An arginine in one of the target's helices stands out at this site: the starting binder surrounded it with both acidic and hydrophobic side chains. The target was a bacterial LytTR family transcriptional regulator, and the binder was a 67-residue miniprotein with three helices.

Target sequence: MVKVDIKIDKDVLETTIIIVTNEIDDEVLKLQESIINLKPNLLSGFNGNRFEIIKEENIIRLYTSEGRVYIVTKDKEYVTRQTLQELENELNKNYFIRISRFDIINLDKIKSFDLSFVGTISVEMVNGDVLYVSRRKLKEVKSYLGI

Starting binder: EPPLEEIMDASDRELYAAFIAALMDDAAYRAATERFLRESRNPEVVRRFREQVRNIDEFDRLNDEDQ

Modelled complex:
Amino acid sequence: MVKVDIKIDKDVLETTIIIVTNEIDDEVLKLQESIINLKPNLLSGFNGNRFEIIKEENIIRLYTSEGRVYIVTKDKEYVTRQTLQELENELNKNYFIRISRFDIINLDKIKSFDLSFVGTISVEMVNGDVLYVSRRKLKEVKSYLGI
Amino acid sequence: EPPLEEIMDASDRELYAAFIAALMDDAAYRAATERFLRESRNPEVVRRFREQVRNIDEFDRLNDEDQ
């Protein structure tokens, strides 16, 4: 049973969370850990001349091509000035993995994973994109998918 | 050019399944690769398998350059 109040204080330099409790127990420690692990889940990118805010949960993949980095959602593709390495460090590592030098994928947006004798090591995303996976990254992908 | 699976016989398919099962362990991967090349009797299957292994190894190498 946790009560949540919001106070507006114009003098505050950054939003602060305070846990007020009569004792520190496992439930309080779990709550603190969950809050510390919160990340802003927003990115930004350009679609032509439009600057747009992109929710992390809507991203299917991020990739580099010809010196540009692209962010792919269901409906649109955006250009960003960030590198894939910067994006890898910023994105939620529970859901985003770098499967090659060229690609970061959202594990929740995988449609299928193909190790069959008809193809290479590849993954199909929900938008139909088919991407190659390095052997070193296969373990992470299979572990997430439970295979 | 027909898919590799259409030109593999049952023996080749068993070798290939073992190769796929070995992908994540370097020693097993090399052993399964060598076994496939040694035991498959279809030259076209062997040629295309070699090409596939080359592509996998090259992709792994490219990904290691910036790590």
């Amino acid at each position: 049973m946790v009560k949540v109040d919001i106070k507006i204080d114009k003098d505050v330099l950054e939003t602060t969370i305070i846990i007020v409790t009569n004792e520190i127990d496992d439930e309080v420690l779990k709550l603190q850990e969950s809050i510390i692990n919160l990340k802003p889940n927003l990115l930004s990118g350009f679609n032509g001349n439009r600057f747009e805010i992109i929710k992390e949960e809507n991203i299917i993949r991020l990739y580099t091509s010809e010196g540009r980095v692209y962010i792919v959602t269901k409906d649109k593709e955006y250009v960003t000035r960030q590198t894939l390495q910067e994006l890898e460090n910023e994105l939620n590592k529970n859901y985003f993995i770098r499967i090659s030098r060229f690609d970061i994928i959202n594990l929740d947006k995988i449609k299928s994973f193909d190790l069959s004798f008809v193809g290479t090591i590849s993954v199909e995303m929900v938008n139909g994109d088919v991407l190659y996976v390095s052997r070193r990254k296969l373990k992470e992908v299979k572990s997430y998918l439970g295979i | 050019e027909p898919p590799l699976e259409e030109i593999m016989d049952a023996s080749d398919r068993e070798l290939y399944a073992a190769f796929i099962a070995a992908l994540m362990d370097d020693a097993a991967y090399r052993a399964a690769t060598e076994r496939f090349l040694r035991e498959s009797r279809n030259p076209e299957v062997v040629r295309r398998f070699r090409e596939q292994v080359r592509n996998i190894d090259e992709f792994d190498r490219l990904n290691d350059e910036d790590q």

That arginine, target R135, formed salt bridges with binder D26 and D60 and lay against L23, Y29 and I56. Farther along, binder helix 3 presented F59, N63 and D66 to the target surface around S100, R101, F102 and S134. On another side, binder E5, M8 and Y16 met the target loop bearing F117. All structures and binding effects described here are computational estimates that only experiments could confirm.

The starting binder served as the current lead until a design outranked it, and every substitution was made in the lead of the moment. The first design, M24P, ranked worse. Binder M24, in the loop after helix 1, had rested against target L138, K139 and K142. Proline shortens that reach and constrains the backbone, but the variant could not be placed reliably on the target, so the cause remained uncertain.

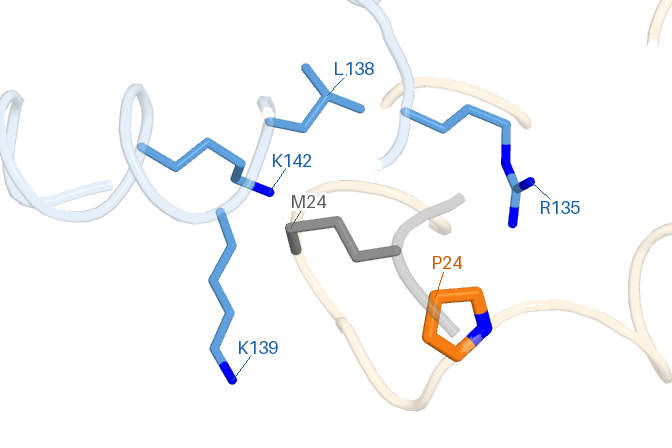
M24P laid onto the earlier design's pose near target L138, K139 and K142, with the old side chain gray, the new one orange and target residues blue. Only one of the repeated predictions is pictured each time, with dashes for its possible hydrogen bonds; the text counts only contacts that most of the models share.

L23Y/M24Y was predicted to diminish binding. Binder L23 had contacted target I121 and L138 while its backbone hydrogen-bonded to R135. Two bulky aromatic rings may have been hard to fit where leucine and methionine had been, although no dependable complex emerged and neither substitution could be blamed individually.

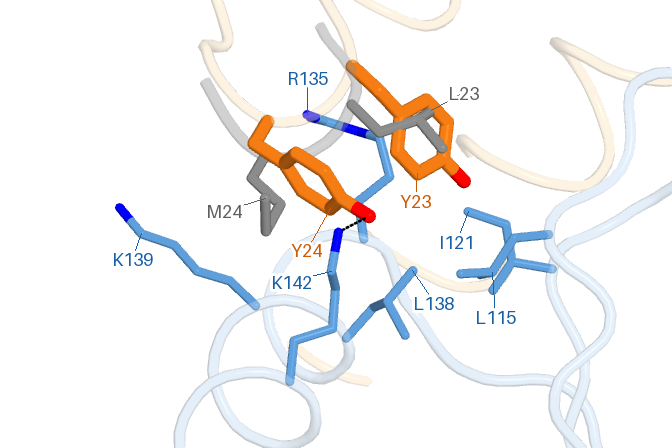
L23Y/M24Y beside target I121, R135, L138, K139 and K142.

I56S/N63W, both in helix 3, was computed to be unfavorable. Binder I56 had supplied hydrophobic contact to target I121 and R135, and N63 had hydrogen-bonded to the backbone of target R101. Serine offers little packing surface, while tryptophan is much larger than asparagine. Either could have contributed, and the binding mode was left unresolved.

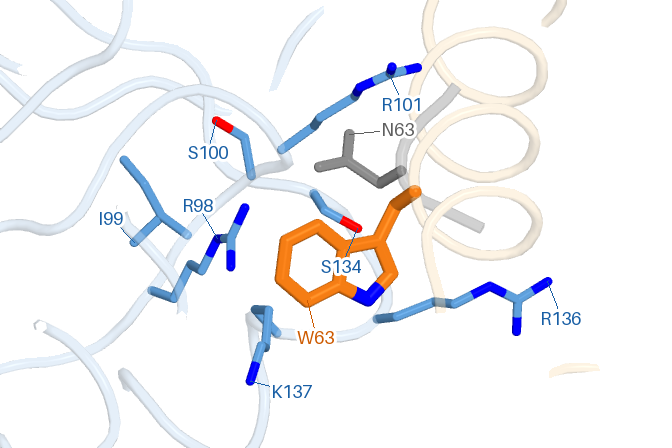
N63W near target S100, R101, S134 and R136.

T33S left the ranking essentially unchanged. Neither threonine nor serine at this helix 2 position kept in touch with the target, consistent with a small effect from removing a methyl group. Binder M8 lost contact with target F117, and N63 stopped packing against target R101, with no apparent cost.

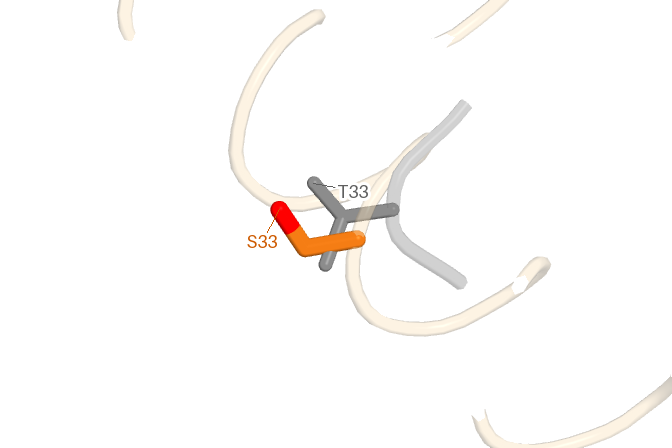
T33S, with no target residue close enough to be drawn.

L62Y was also computed to be neutral. The leucine in binder helix 3 had only grazed target R101, and the tyrosine merely brushed F102. The larger ring thus added little, while binder F59 lost contact with target S100 and F102, and E5 with V118. Neither neutral design was kept.

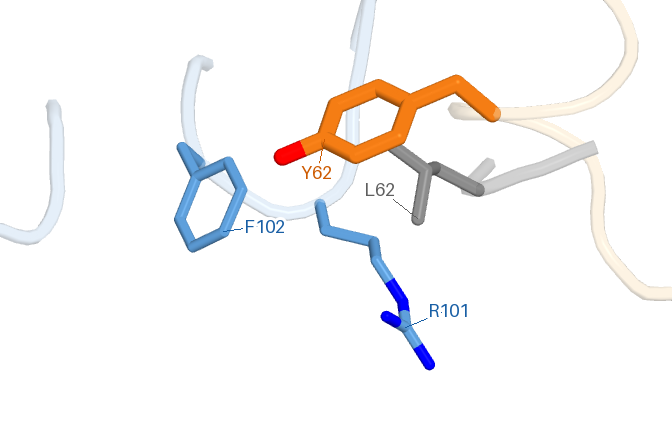
L62Y next to target R101 and F102.

E5L/Y29G ranked worse, and its position on the target was uncertain. Binder E5 had touched target F117 and V118, while Y29 had lain against R135. Glycine removes that ring and tends to destabilize helices, a plausible liability, but its effect could not be separated from that of the leucine.

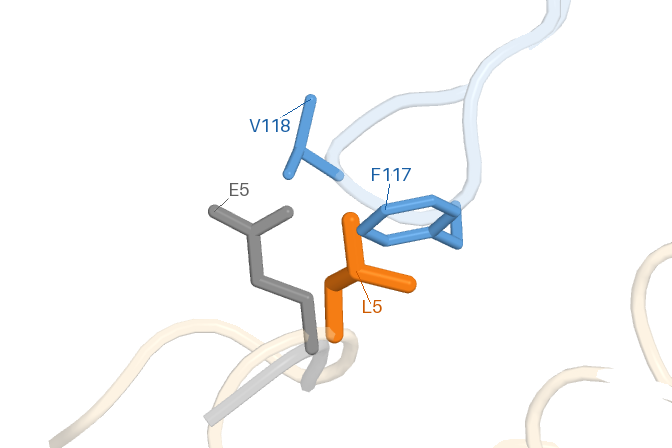
E5L laid onto the earlier design's pose beside target F117 and V118.

Q52E/N63E was predicted to boost binding and became the current lead. At binder position 52, the hydrogen bond to the backbone of target G119 disappeared. At position 63, glutamate retained the bond to the R101 backbone, engaged R101 through its own backbone, packed against F102 and hydrogen-bonded to S134. A few contacts elsewhere lapsed, including binder I56 with target R135. The richer network at 63 was a likely source of the gain, and extra negative charge should suit an arginine-rich surface, but the substitutions were not tested separately.

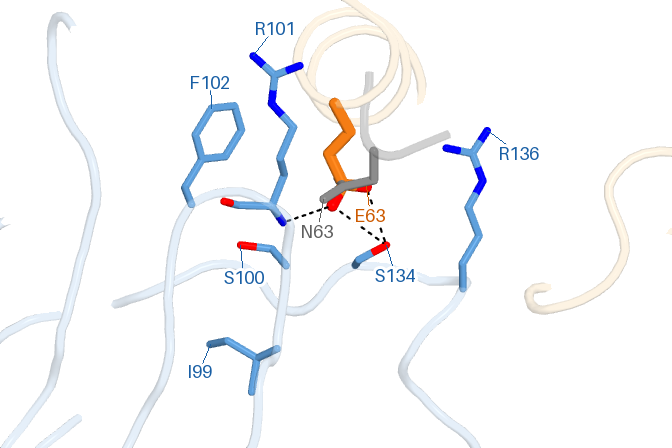
N63E among target S100, R101, F102, S134 and R136.

L62R proved strongly unfavorable in the calculations, which yielded no trustworthy complex. In the current lead, binder L62 lay against target F102. Since tyrosine had been tolerated here in the starting binder, size alone seemed a weaker explanation than placing positive charge near target R101.

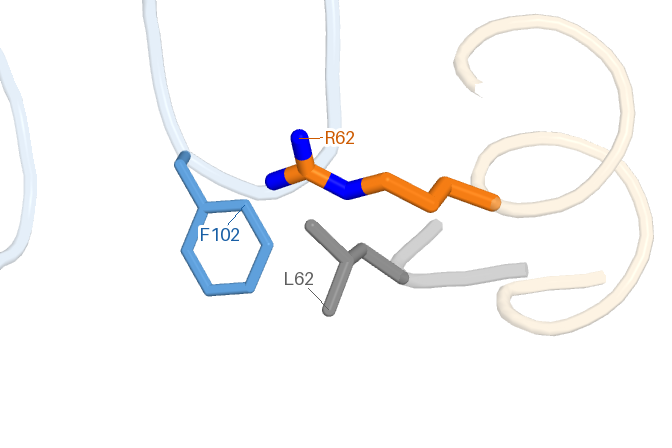
L62R beside target F102.

M24P, now made in the Q52E/N63E background, ranked better and was carried forward. Methionine had touched target L138 and K139, whereas proline touched only K139. Elsewhere, binder I56 regained target R135 and D66 reached F102. Proline may have shaped the loop to suit this slightly different interface, though the contacts did not explain the reversal from the first design. The same substitution could evidently have opposite predicted effects in different backgrounds.

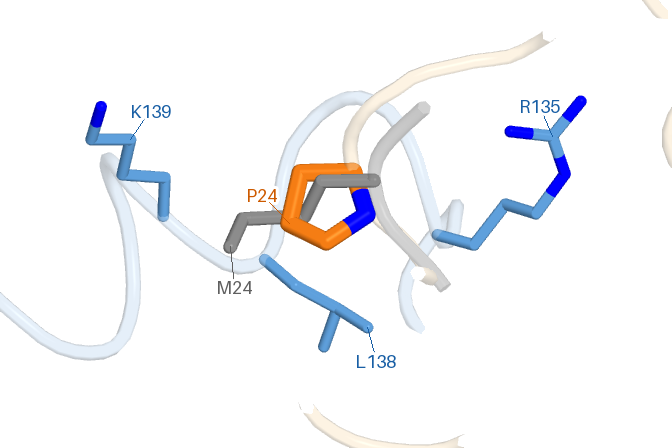
M24P near target R135, L138 and K139.

Y16R/F36Y made no appreciable difference to predicted binding and was set aside. Binder Y16, in helix 1, had packed against target F117 and hydrogen-bonded to the backbone of F117 and V118. Arginine preserved the packing without those bonds. Position 36, in helix 2, made no lasting target contact with either ring.

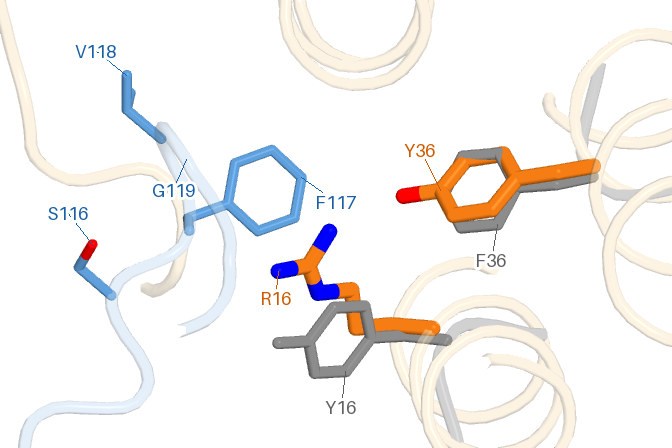
Y16R/F36Y, with target S116, F117, V118 and G119.

L4M ranked about level with the current lead and was not retained. Leucine in the binder's N-terminal loop had touched target F117, but methionine did not do so consistently, and binder D66 also lost target F102. These contacts at the ends of the chain appeared to matter little.

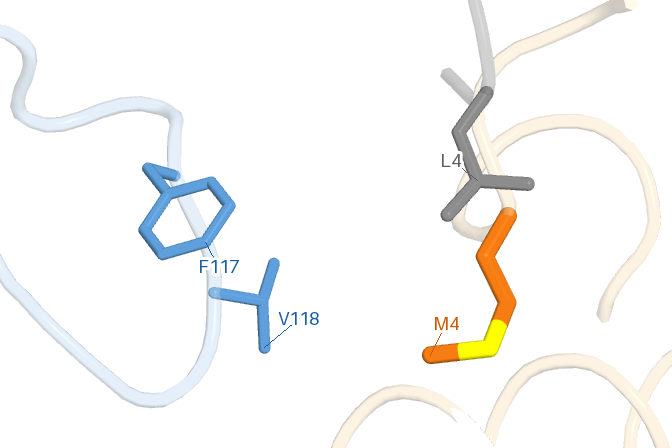
L4M near target F117 and V118.

Y16R/D25E was predicted to diminish binding sharply. Binder D25, in the loop before helix 2, had made only glancing contact with target R135, and the variant had no reliable placement. Because Y16R had been tolerated alongside F36Y, suspicion fell on D25E. Glutamate preserves charge, but its extra length might disturb a loop that leads directly into D26.

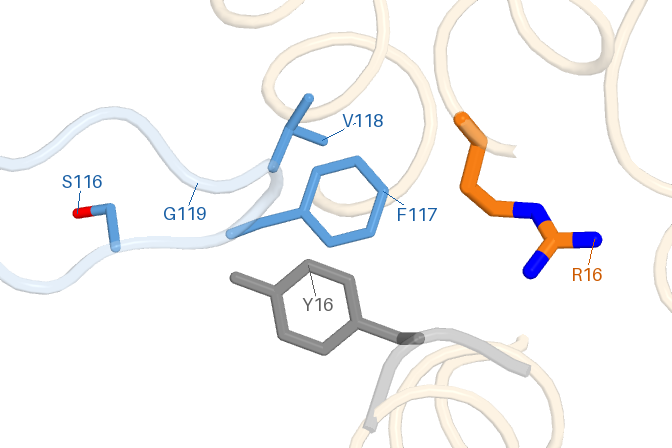
Y16R laid onto the earlier design's pose beside target F117, V118 and G119.

D60E/E63N was computed to be unfavorable. The longer acid at binder position 60 exchanged its salt bridge with target R135 for one with R136 and added hydrogen bonds to S134 and the R135 backbone. Asparagine at 63 still bonded to the R101 backbone but gave up F102 and S134, and binder D66 lost some of its hold on R101 and F102. The new bonds apparently failed to compensate, though the loss could not be assigned to one substitution.

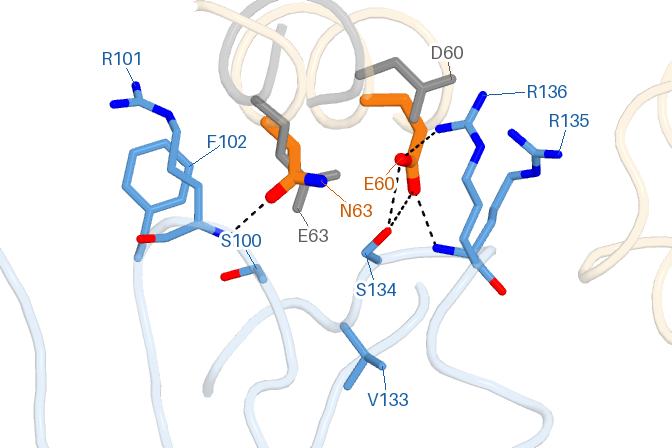
D60E/E63N facing target R101, F102, S134, R135 and R136.

E63R ranked far worse. Binder E63 had bridged target R101 and S134, close to R136. Reversing its charge between two target arginines probably introduced repulsion, although the resulting complex was too uncertain to inspect.

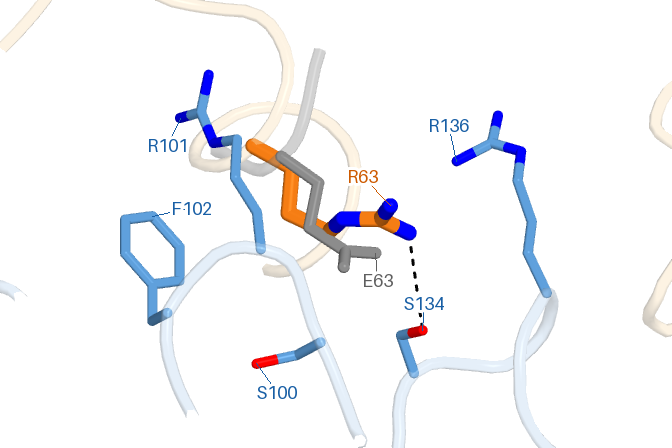
E63R near target R101, F102, S134 and R136.

For E63M, the computed effect was unfavorable. Methionine packed against target F102, Y132 and S134 and kept a backbone hydrogen bond with R101, but lacked glutamate's side-chain hydrogen bonds. Binder L23, I56 and F59 also lost some packing. Filling this space with a nonpolar chain seemed insufficient to replace the carboxylate.

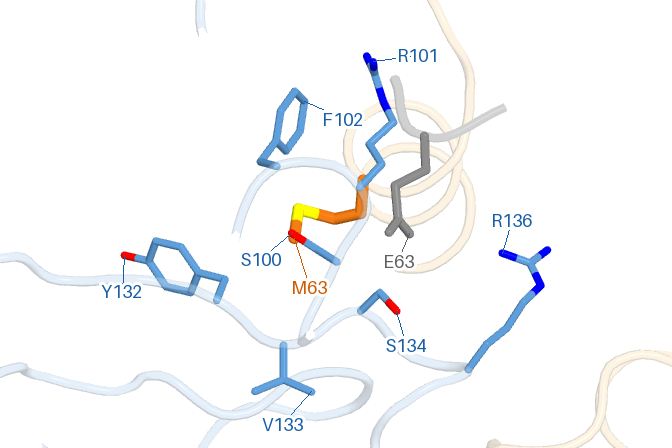
E63M against target R101, F102, Y132 and S134.

E63P was predicted to diminish binding severely, leaving no well-defined complex. Proline both removes the carboxylate that engaged target R101 and S134 and lacks the backbone NH needed for regular helical hydrogen bonding, so it may also have distorted the end of binder helix 3.

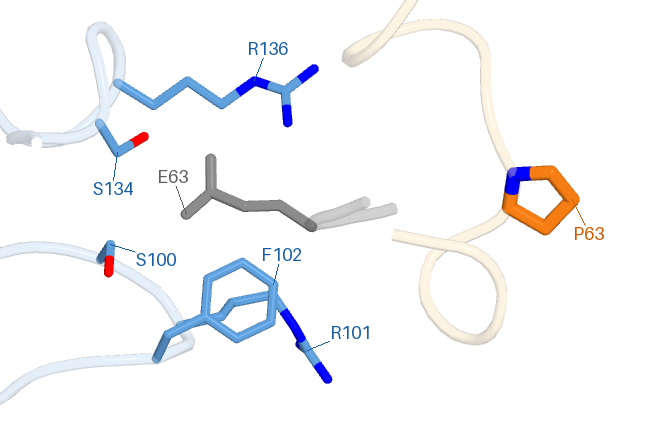
E63P laid onto the earlier design's pose near target R101, F102 and S134.

Y16R by itself was computed to be favorable and became the current lead. Arginine packed against target F117 and hydrogen-bonded to its backbone, giving up tyrosine's bond to V118. Binder I20 gained contact with target G119, and I56 with T120, suggesting that the helices settled more closely against this stretch. The comparison also implied that F36Y had masked the benefit earlier and that D25E had caused the large predicted loss.

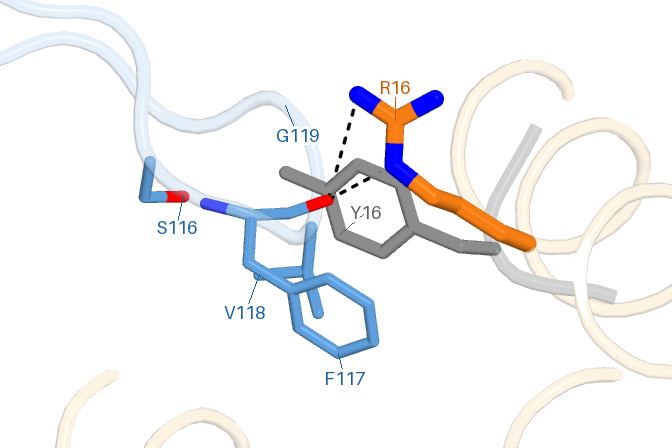
Y16R beside target F117, V118 and G119.

With E63W, the ranking became much worse. Tryptophan spread across target R98, I99, S100 and R101, sacrificing glutamate's hydrogen bonds and the salt bridge it made with R136 in the current lead. Binder F19 and I20 also lost target V118, despite new contacts from R16 and L23. The bulky ring appeared to shift the interface without replacing its polar network.

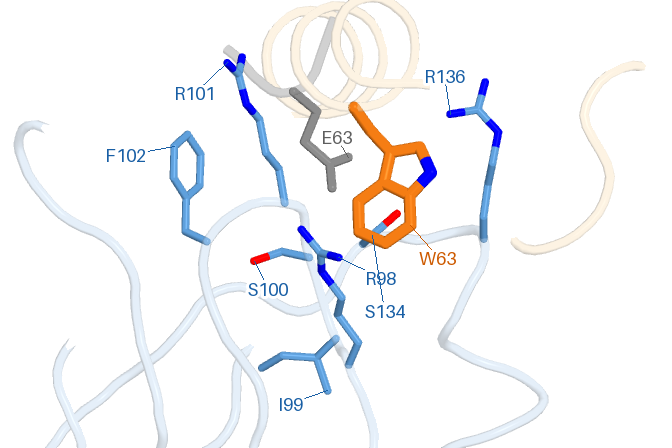
E63W alongside target R98, I99, S100 and R101.

L4M/R16I was predicted to boost binding and was adopted. Both new binder side chains packed against target F117, although isoleucine could not preserve arginine's hydrogen bond to the backbone. Binder E52 gained contact with F117 as M8 lost it. A better hydrophobic fit around the ring may have outweighed the missing bond. L4M had been neutral earlier, which pointed toward R16I, but that test had Y16 in place, so the two might have cooperated.

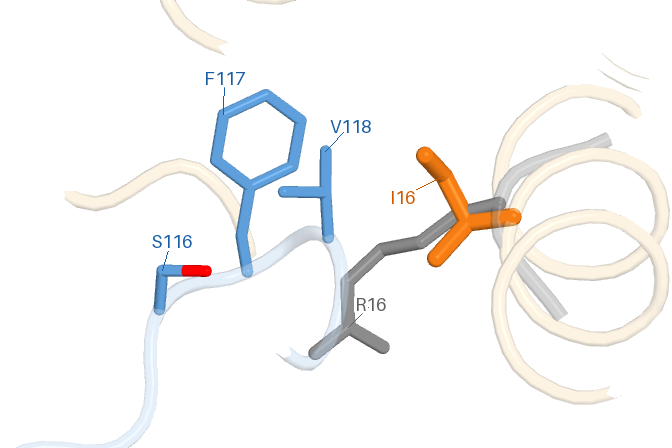
R16I next to target S116, F117 and V118.

This design was the best overall. It carried L4M/Y16I/M24P/Q52E/N63E relative to the starting binder, ranked far better than that binder, and had a confidently predicted interface.

Final binder: EPPMEEIMDASDRELIAAFIAALPDDAAYRAATERFLRESRNPEVVRRFREEVRNIDEFDRLEDEDQ

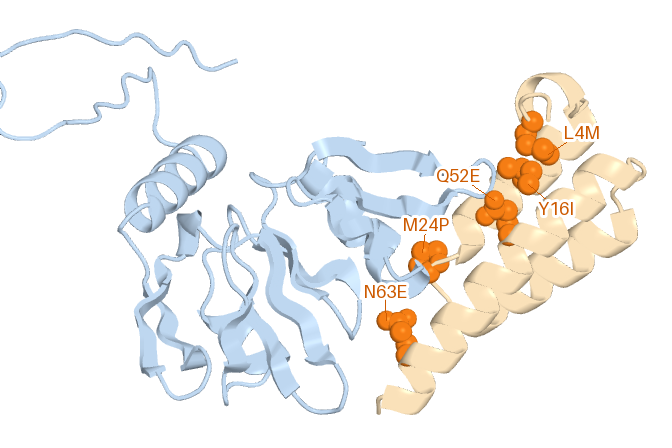
The final complex, with the target pale blue, the binder pale orange and side chains that differ from the start shown as orange spheres.

Taken together, the predictions favored a binder with acidic side chains facing the target's arginines and hydrophobic surface around its F117 loop. The clearest preference was for glutamate at binder position 63, where it linked target R101, F102, S134 and R136. Binder D26, D60 and D64 paired with R135 or R136, and D66 with R101. Binder L23, Y29 and I56 packed around R135, while F59 and L62 covered F102, although most of these residues were never varied alone. At target F117 and V118, the best arrangement used binder M4, I16, F19, I20 and F49, supported by R48 and E52, and needed no hydrogen bond from position 16.

The calculations disfavored arginine at binder positions 62 and 63, methionine, tryptophan or proline at 63, and lengthening D25 to glutamate. The paired changes L23Y/M24Y, I56S/N63W, E5L/Y29G and D60E/E63N also fared poorly. Proline at 24 was favored only once Q52E/N63E was in place.